Substitutions in an antibody Fv against a Bacteroidota TPR protein

The target was a tetratricopeptide TPR_1 repeat-containing protein from Bacteroidota: MNRLEKLHEFLNAEPNDPFLKYALATEYLRINNHQEALKFYLDLVKNHEDYVGTYYHLGKLYEALGEKEKALATYEKGIDVARKIKDQHALSELLGVYNNLQDELYD

The starting Fv, with its heavy chain (HC) and light chain (LC) each numbered sequentially, was: VH: EVQLVQSGAEVKKPGASVKVSCKASGYTYFLALIHWVRQAPGQGLEWIGGIYRLTGKTVYRRKFQGRVTMTADTSTSTVYMELSSLRSEDTAVYYCARSEGLIPFAVWGQGTLVTVSS VL: DVQVTQSPSSLSASVGDRVTITCRSSQSLETYDGTNSLSWYLHKPGKAPQLLIYEASTRASGVPDRFSGSGSGTDFTLTISSLQPEDFATYYCMQYRLRPQTFGQGTKVEIK

Predicted starting complex, target first:
């Protein structure tokens, strides 16, 4: 049984688990299935807004797909979440990609 | 609850400048992009530009480039829009607005009437 | 710049009527995630605009379910299923897929 099949089995047993959704999104991204990765990352944003790990990867995915305005908004939301939960590693990482993208768009 | 409160009405002569303020009261996003939109009498809504409150970075609609300046004072949670070389067609109600993540223009200020007349 | 055009420019309706307003964009507003970057606003004289619909079909918080949005790509529709007295206003669509954000010219909904 491959990793995707195992993760889907686990999610069927625990359908509201944000870690499982995140793991599925990350695995789909790793195999270049962008449509499925988007589906799970967007579910995380909608239903697990405070799961801060989502925003870096979703933002990077939007950049790769040429959706730079959505990437910027995604990073902004992630920065707000990281600040509220006091996750300094996530905050520093998100600020870096946010500032780089903002410079690209507005310089 | 977030509110955007704008400065009061202004009357200006052609060629002058006007500076309108927009203050966030209550909770707001740390890096919120504040937009400016206007409506001239009998006309529709027109986007002017925006400013990122924390960084001070700006984006202006090309039509206004060279005449508009937006600034931010993060210590007072206030942004400003200055429009120079005023003409009669700049007579409008000027609104500030902010997006909430991917939700565009979710919160609006009450509007500031700017009248340009000789 | 992306042009968005509303139709009609104005209409007269009675309380209880079904009202349909269209918005047409000069370019597709569909993003890779399948959503459409089009929003609808209600505007009454002397008041700030109010967001009704974003992503073409998602109602904003607190907006009654008689308001619905539909469409994709270049053609979009705002529907008011049963017009109420408080719904007499001017309605705007806005595209936010590409900078600069642009509004339709507005549709004034008046009481018959």

Every structure here, and every gain, loss or lack of change in binding, was estimated by computation and not measured.

The first step, LC Y32F in CDR-L1, left predicted binding about the same. The tyrosine had packed against target L38, L65 and E67, with a backbone hydrogen bond to E67. Phenylalanine kept that bond and the L65 contact, which suggested that the hydroxyl added little. The starting design remained the parent, the best design so far and the basis for the next step.

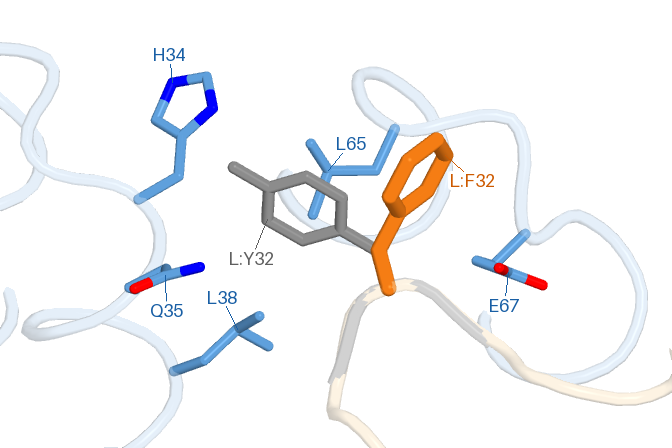
LC Y32F beside target H34, Q35, L38, L65 and E67, with the old side chain gray, the new one orange and target residues blue. In every panel, a dashed line is a polar contact in that particular model; the discussion ignores those that don't recur across predictions.

Step 2 made HC K57L in CDR-H2, and the design ranked far lower. The lysine had lain against target Q102 and Y106 and formed a salt bridge with D103. The variant could not be placed reliably on the target, but leucine's lack of a positive charge was a plausible cause.

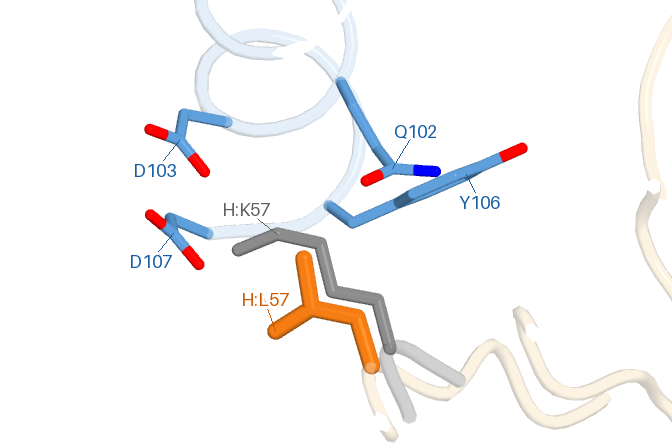
HC K57L, laid onto the parent's pose, with target Q102, D103, Y106 and D107.

Step 3 combined LC T31N, Y32S and S37Q in CDR-L1, and predicted binding was much weaker. In the parent, LC T31 rested on target E67 and K70, LC Y32 covered target L38 and L65, and LC S37 only grazed target K70. A small polar serine may have suited the leucines poorly, but no trustworthy pose emerged and the three effects could not be separated.

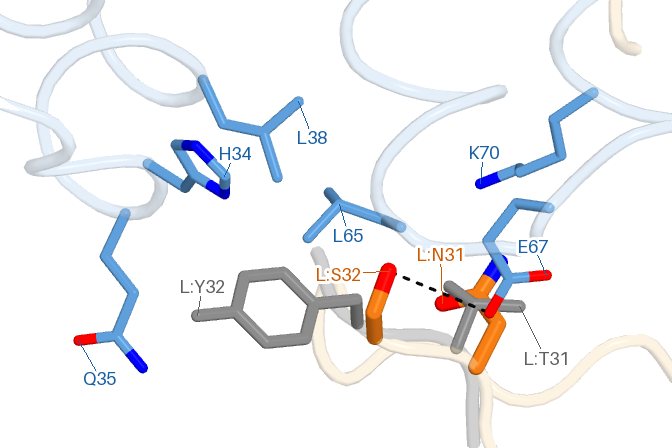
LC Y32S and T31N with target H34, Q35, L38, L65, E67 and K70.

In step 4, HC L102T in CDR-H3 came with LC Y32F and D33T, and the variant ranked lower. The antibody docked differently, with HC 102 moving from target A73 to E76, I79 and Y98, and LC F32 lying on target Y62, K70 and A73. LC D33 had made a hydrogen bond to target Y62 and a salt bridge to K70, and the neutral threonine made neither. Since LC Y32F alone had been harmless, the other substitutions or the combination probably caused the loss.

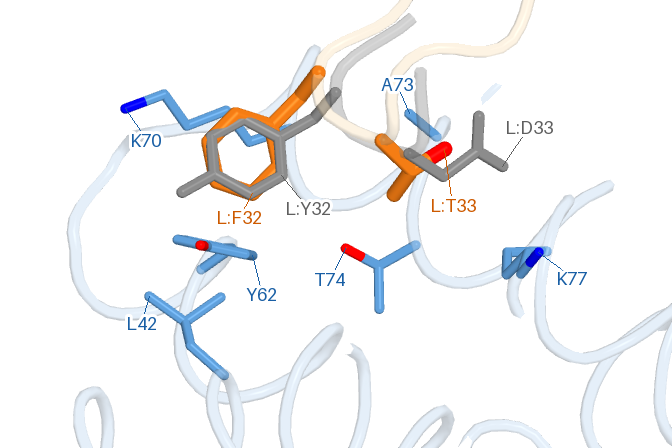
LC Y32F and D33T near target Y62, K70 and A73, with the parent laid onto the new pose.

With LC Y32V alone, in step 5, predicted binding was stronger. Valine gave up the tyrosine's contact with target L38 but kept L65 and E67, reached Y62 and added a backbone hydrogen bond to Q35. Neighboring LC D33 also left target L38. A compact nonpolar side chain may have let the loop settle more snugly than a ring did. This design became the parent.

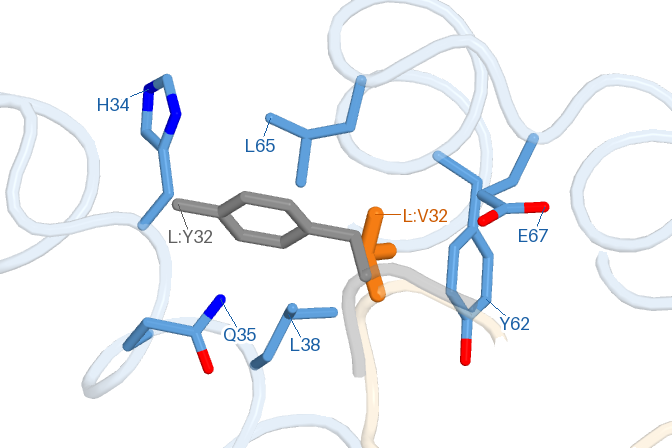
LC Y32V among target Q35, L38, Y62, L65 and E67.

Step 6 joined HC A32M in CDR-H1 to LC T31N and T35Q, and it ranked lower. The binding orientation changed. LC N31 hydrogen-bonded to target E76, where the threonine had packed on E67 and K70, and LC Q35 lost its predecessor's hydrogen bond to target K70. HC A32 had brushed target E76 and Y98, but the longer methionine found no lasting partner. No single substitution could be blamed.

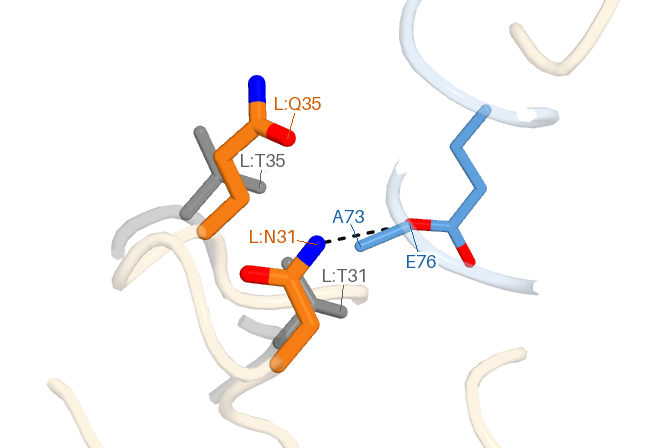
LC T31N and T35Q with target A73 and E76, the parent superposed on the new pose.

LC V32T, in step 7, weakened predicted binding. Threonine has nearly the shape of valine, with a hydroxyl in place of a methyl. It gained a hydrogen bond to target E67 but stopped packing on Y62 and L65, while contacts elsewhere were rearranged. The polar bond apparently did not repay the loss of nonpolar contact.

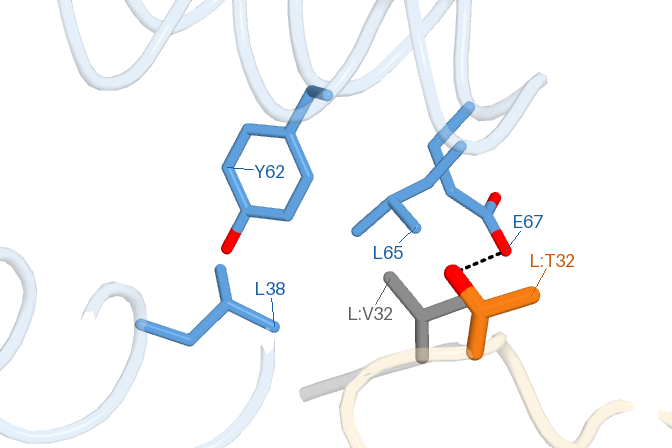
LC V32T with target L38, Y62, L65 and E67.

Step 8, HC F30L in CDR-H1, ranked far below the parent. The phenylalanine had packed on target R83, whereas leucine held no stable contact. The pose shifted, separating HC Y52 from target Y98 and LC V32 from target Y62. Aromatic rings pair well with arginine's flat, charged end, so this contact may have steadied the whole antibody.

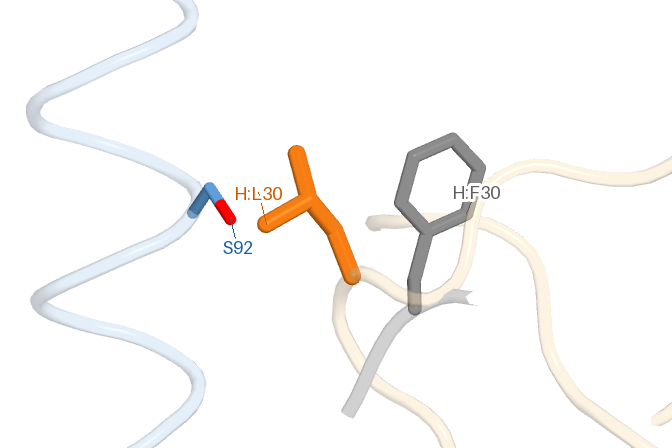
HC F30L and target S92, with the parent laid onto the new pose.

Step 9 made LC D33E, and predicted binding was much weaker. The aspartate had fitted against target L42 and Y62, hydrogen-bonding to Y62 and pairing with K70. The variant had no dependable pose. Because glutamate keeps the charge and only adds a methylene, the result suggested that length mattered here.

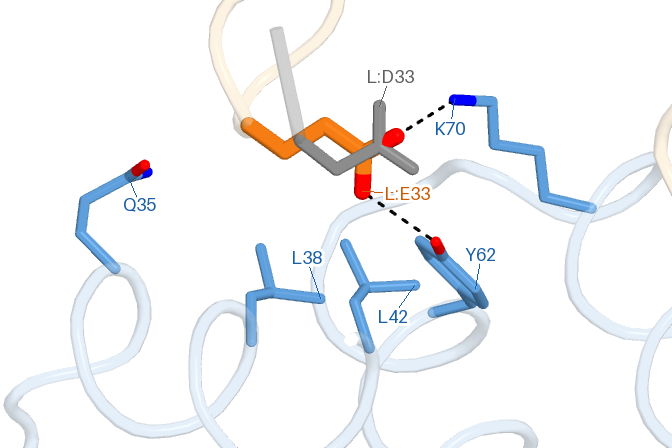
LC D33E with target Q35, L38, L42, Y62 and K70.

In step 10, LC D33E was accompanied by HC A32V and L33R in CDR-H1, and the design ranked lower. Both HC positions had scarcely reached the target before. Now HC V32 packed on target E76 and Y98, and HC R33 formed a salt bridge with target E76. LC E33 kept the bonds to target Y62 and K70 but lay close to the like charge of E67, a possible reason why glutamate fared poorly both times. The HC substitutions seemed to offset part of its cost.

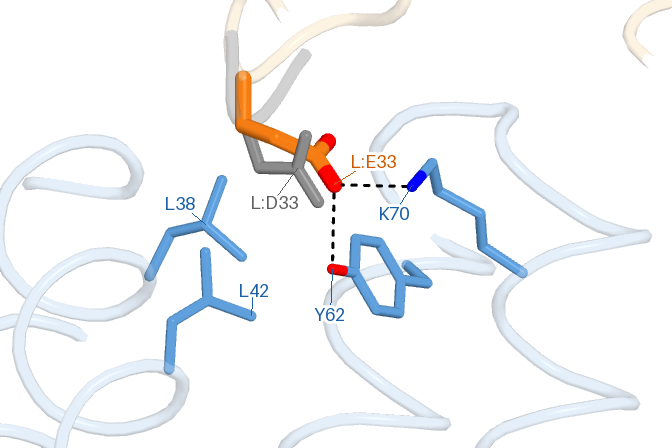
LC D33E beside target L38, L42, Y62 and K70.

Step 11 brought together HC A32G, L54N and L102D, one in each heavy-chain CDR, and predicted binding was much stronger. Their own contacts did not explain this. HC 32 still only skimmed target E76 and Y98, HC 54 still had no regular partner, and HC 102 went from packing on target A73 to hardly meeting it.

Elsewhere, HC Y29 replaced HC F30 on target R83, HC K57 gained a hydrogen bond to the backbone of target N99, LC V32 reached target L38, and HC Y52 left target Y98. A flexible glycine and polar replacements for the leucines may have let the loops resettle, but the credit belonged to the set. It was carried forward with LC Y32V as the new parent.

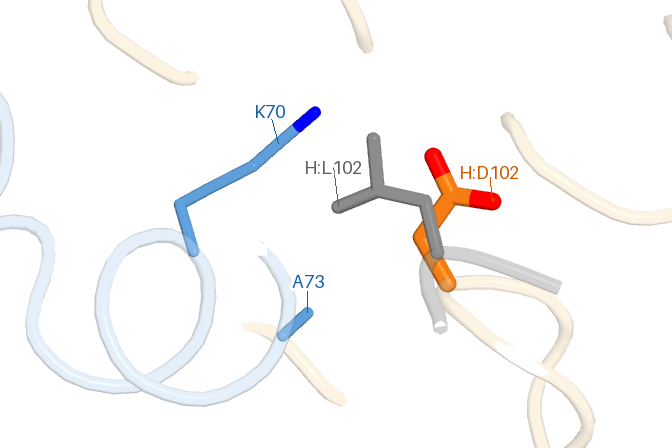
HC L102D with target K70 and A73.

HC L31A, HC T58V and LC R97N made up step 12, which ranked far lower. In CDR-H1, alanine kept the contact with target I79 and the backbone hydrogen bond to Y98, but lost leucine's packing on Y98. In CDR-H2, the main-chain hydrogen bond between HC 58 and target D107 disappeared. In CDR-L3, neutral asparagine could not replace arginine's salt bridge to target E67. Any of these losses could have contributed.

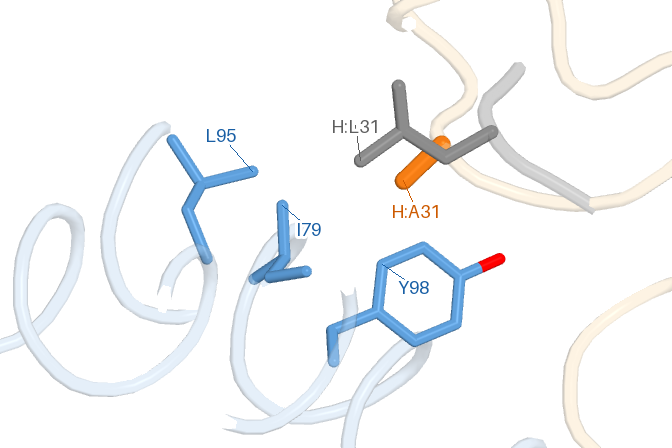
HC L31A with target I79, L95 and Y98.

Step 13 placed HC E100Y in CDR-H3 and gave weaker predicted binding. The glutamate had made no persistent contact, and the tyrosine merely grazed target K84. HC N54 gained hydrogen bonds to target N99 and Q102, and HC Y52 regained target Y98, but HC K57 lost target N99 and LC V32 lost target L38. The cost was probably indirect.

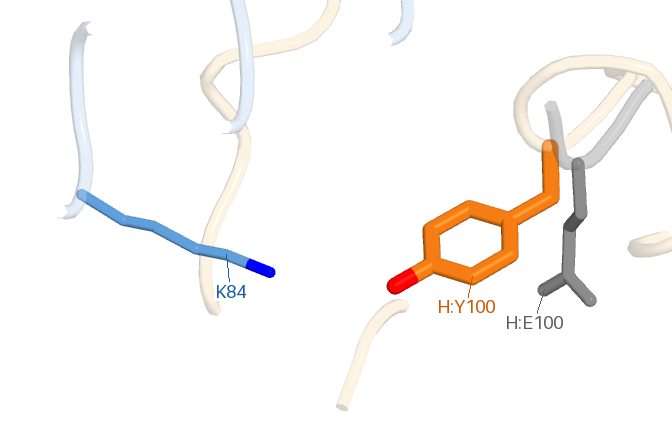
HC E100Y and target K84.

After LC S37E, in step 14, predicted binding was far weaker. The serine had not engaged the target in this parent, while glutamate formed a salt bridge with target K70. However, LC T35 lost its hydrogen bond to that lysine, and HC K57 and LC V32 again let go of target N99 and L38, respectively. A second carboxylate may have disturbed the arrangement around a lysine already paired with LC D33.

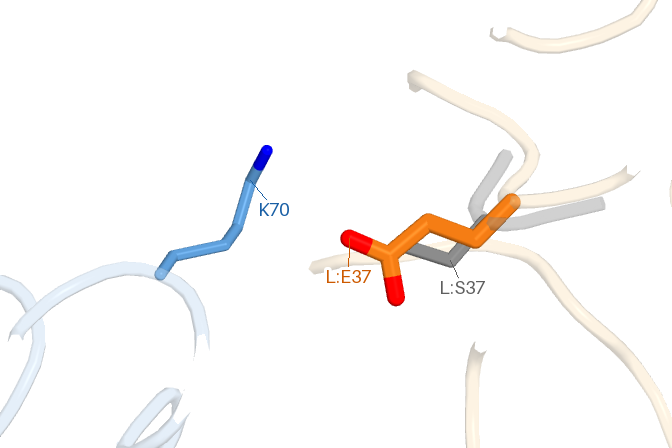
LC S37E and target K70.

Step 15, HC Y52F in CDR-H2, ranked about level with the parent, which was retained. Phenylalanine kept the tyrosine's packing on target Q102 and added L72 and Y106, with mixed gains and losses elsewhere. The hydroxyl appeared dispensable. The contacts of HC K57 with target N99 and LC V32 with target L38 were lost here too, so their loss alone was unlikely to explain steps 13 and 14.

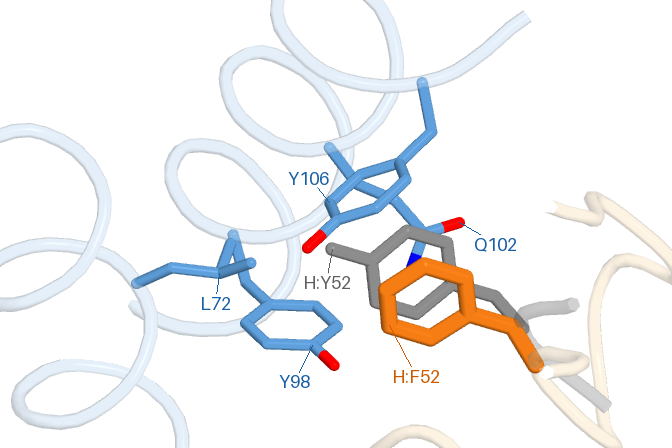
HC Y52F among target L72, Y98, Q102 and Y106.

In step 16, HC K57F made predicted binding weaker. The ring packed on target Q102 and D103, but lacked the lysine's salt bridge to D103, hydrogen bond to N99 and contact with Y106. New contacts from HC N54 and T55 to target N99 evidently did not compensate. Together with the leucine in step 2, this suggested that nonpolar bulk could not replace the charged amine.

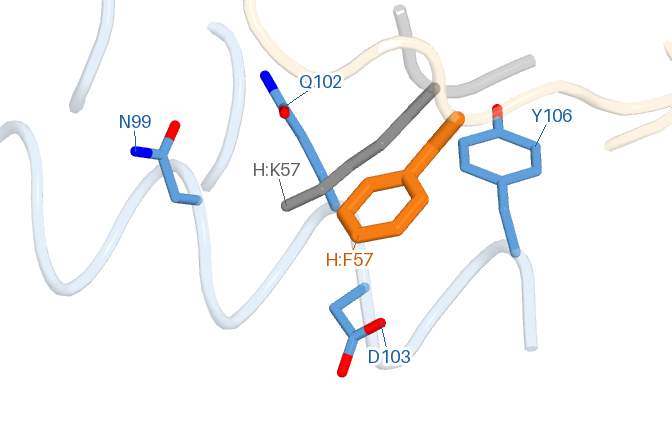
HC K57F with target N99, Q102, D103 and Y106.

Step 17 made HC Y52H, and the variant ranked far lower. Histidine still packed on target Q102 and also met Y98. HC L33 gained target Y106 and HC K57 lost target N99, both as in step 15, so the contacts did not account for the drop. The site may have preferred a larger, less polar ring.

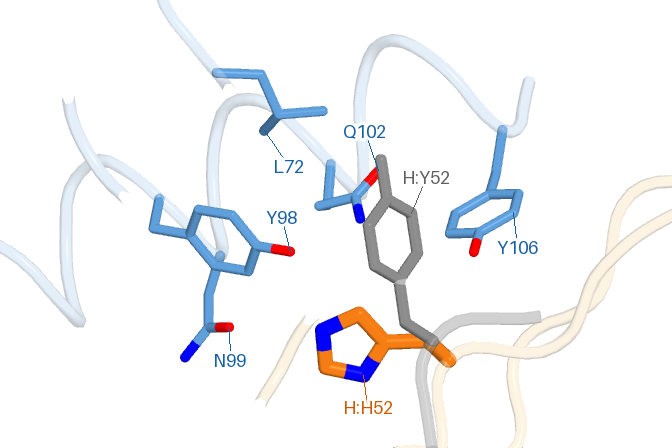
HC Y52H with target L72, Y98, N99, Q102 and Y106.

The best design overall came from step 11 and carried LC Y32V with HC A32G, L54N and L102D. It ranked far higher than the start, and its interface was predicted with confidence.

Its sequence was: VH: EVQLVQSGAEVKKPGASVKVSCKASGYTYFLGLIHWVRQAPGQGLEWIGGIYRNTGKTVYRRKFQGRVTMTADTSTSTVYMELSSLRSEDTAVYYCARSEGDIPFAVWGQGTLVTVSS VL: DVQVTQSPSSLSASVGDRVTITCRSSQSLETVDGTNSLSWYLHKPGKAPQLLIYEASTRASGVPDRFSGSGSGTDFTLTISSLQPEDFATYYCMQYRLRPQTFGQGTKVEIK

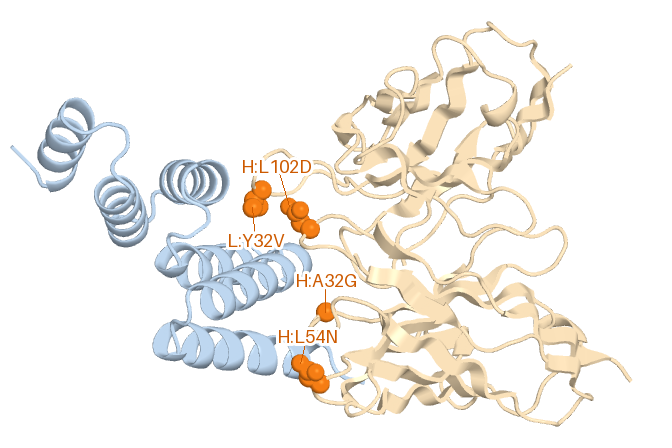
The final complex, with the target pale blue, the binder pale orange and side chains that differ from the start as orange spheres.

On the light chain, the predictions favored a compact nonpolar valine at LC 32 against target L38, Y62 and L65, and a short acidic aspartate at LC 33 for target Y62 and K70. LC T31 and T35 also met target K70, while LC R97 and R99 paired with target E67 and E69, although none of these binder positions was tested alone.

On the heavy chain, they favored lysine at HC 57 opposite target D103, tyrosine or phenylalanine at HC 52 against target Q102, and an aromatic ring from CDR-H1 on target R83. The best design also kept HC L31 on target I79 and Y98, and backbone hydrogen bonds from HC T58 and Y60 to target D107. HC G32, N54 and D102 were favored as a group, despite little direct contact.

The predictions argued against a polar side chain at LC 32, a longer acid at LC 33, an added acid at LC 37, leucine at HC 30, histidine at HC 52, nonpolar residues at HC 57 and tyrosine at HC 100. A new hydrogen bond or salt bridge was not enough to strengthen predicted binding, and several variants that gained one ranked lower.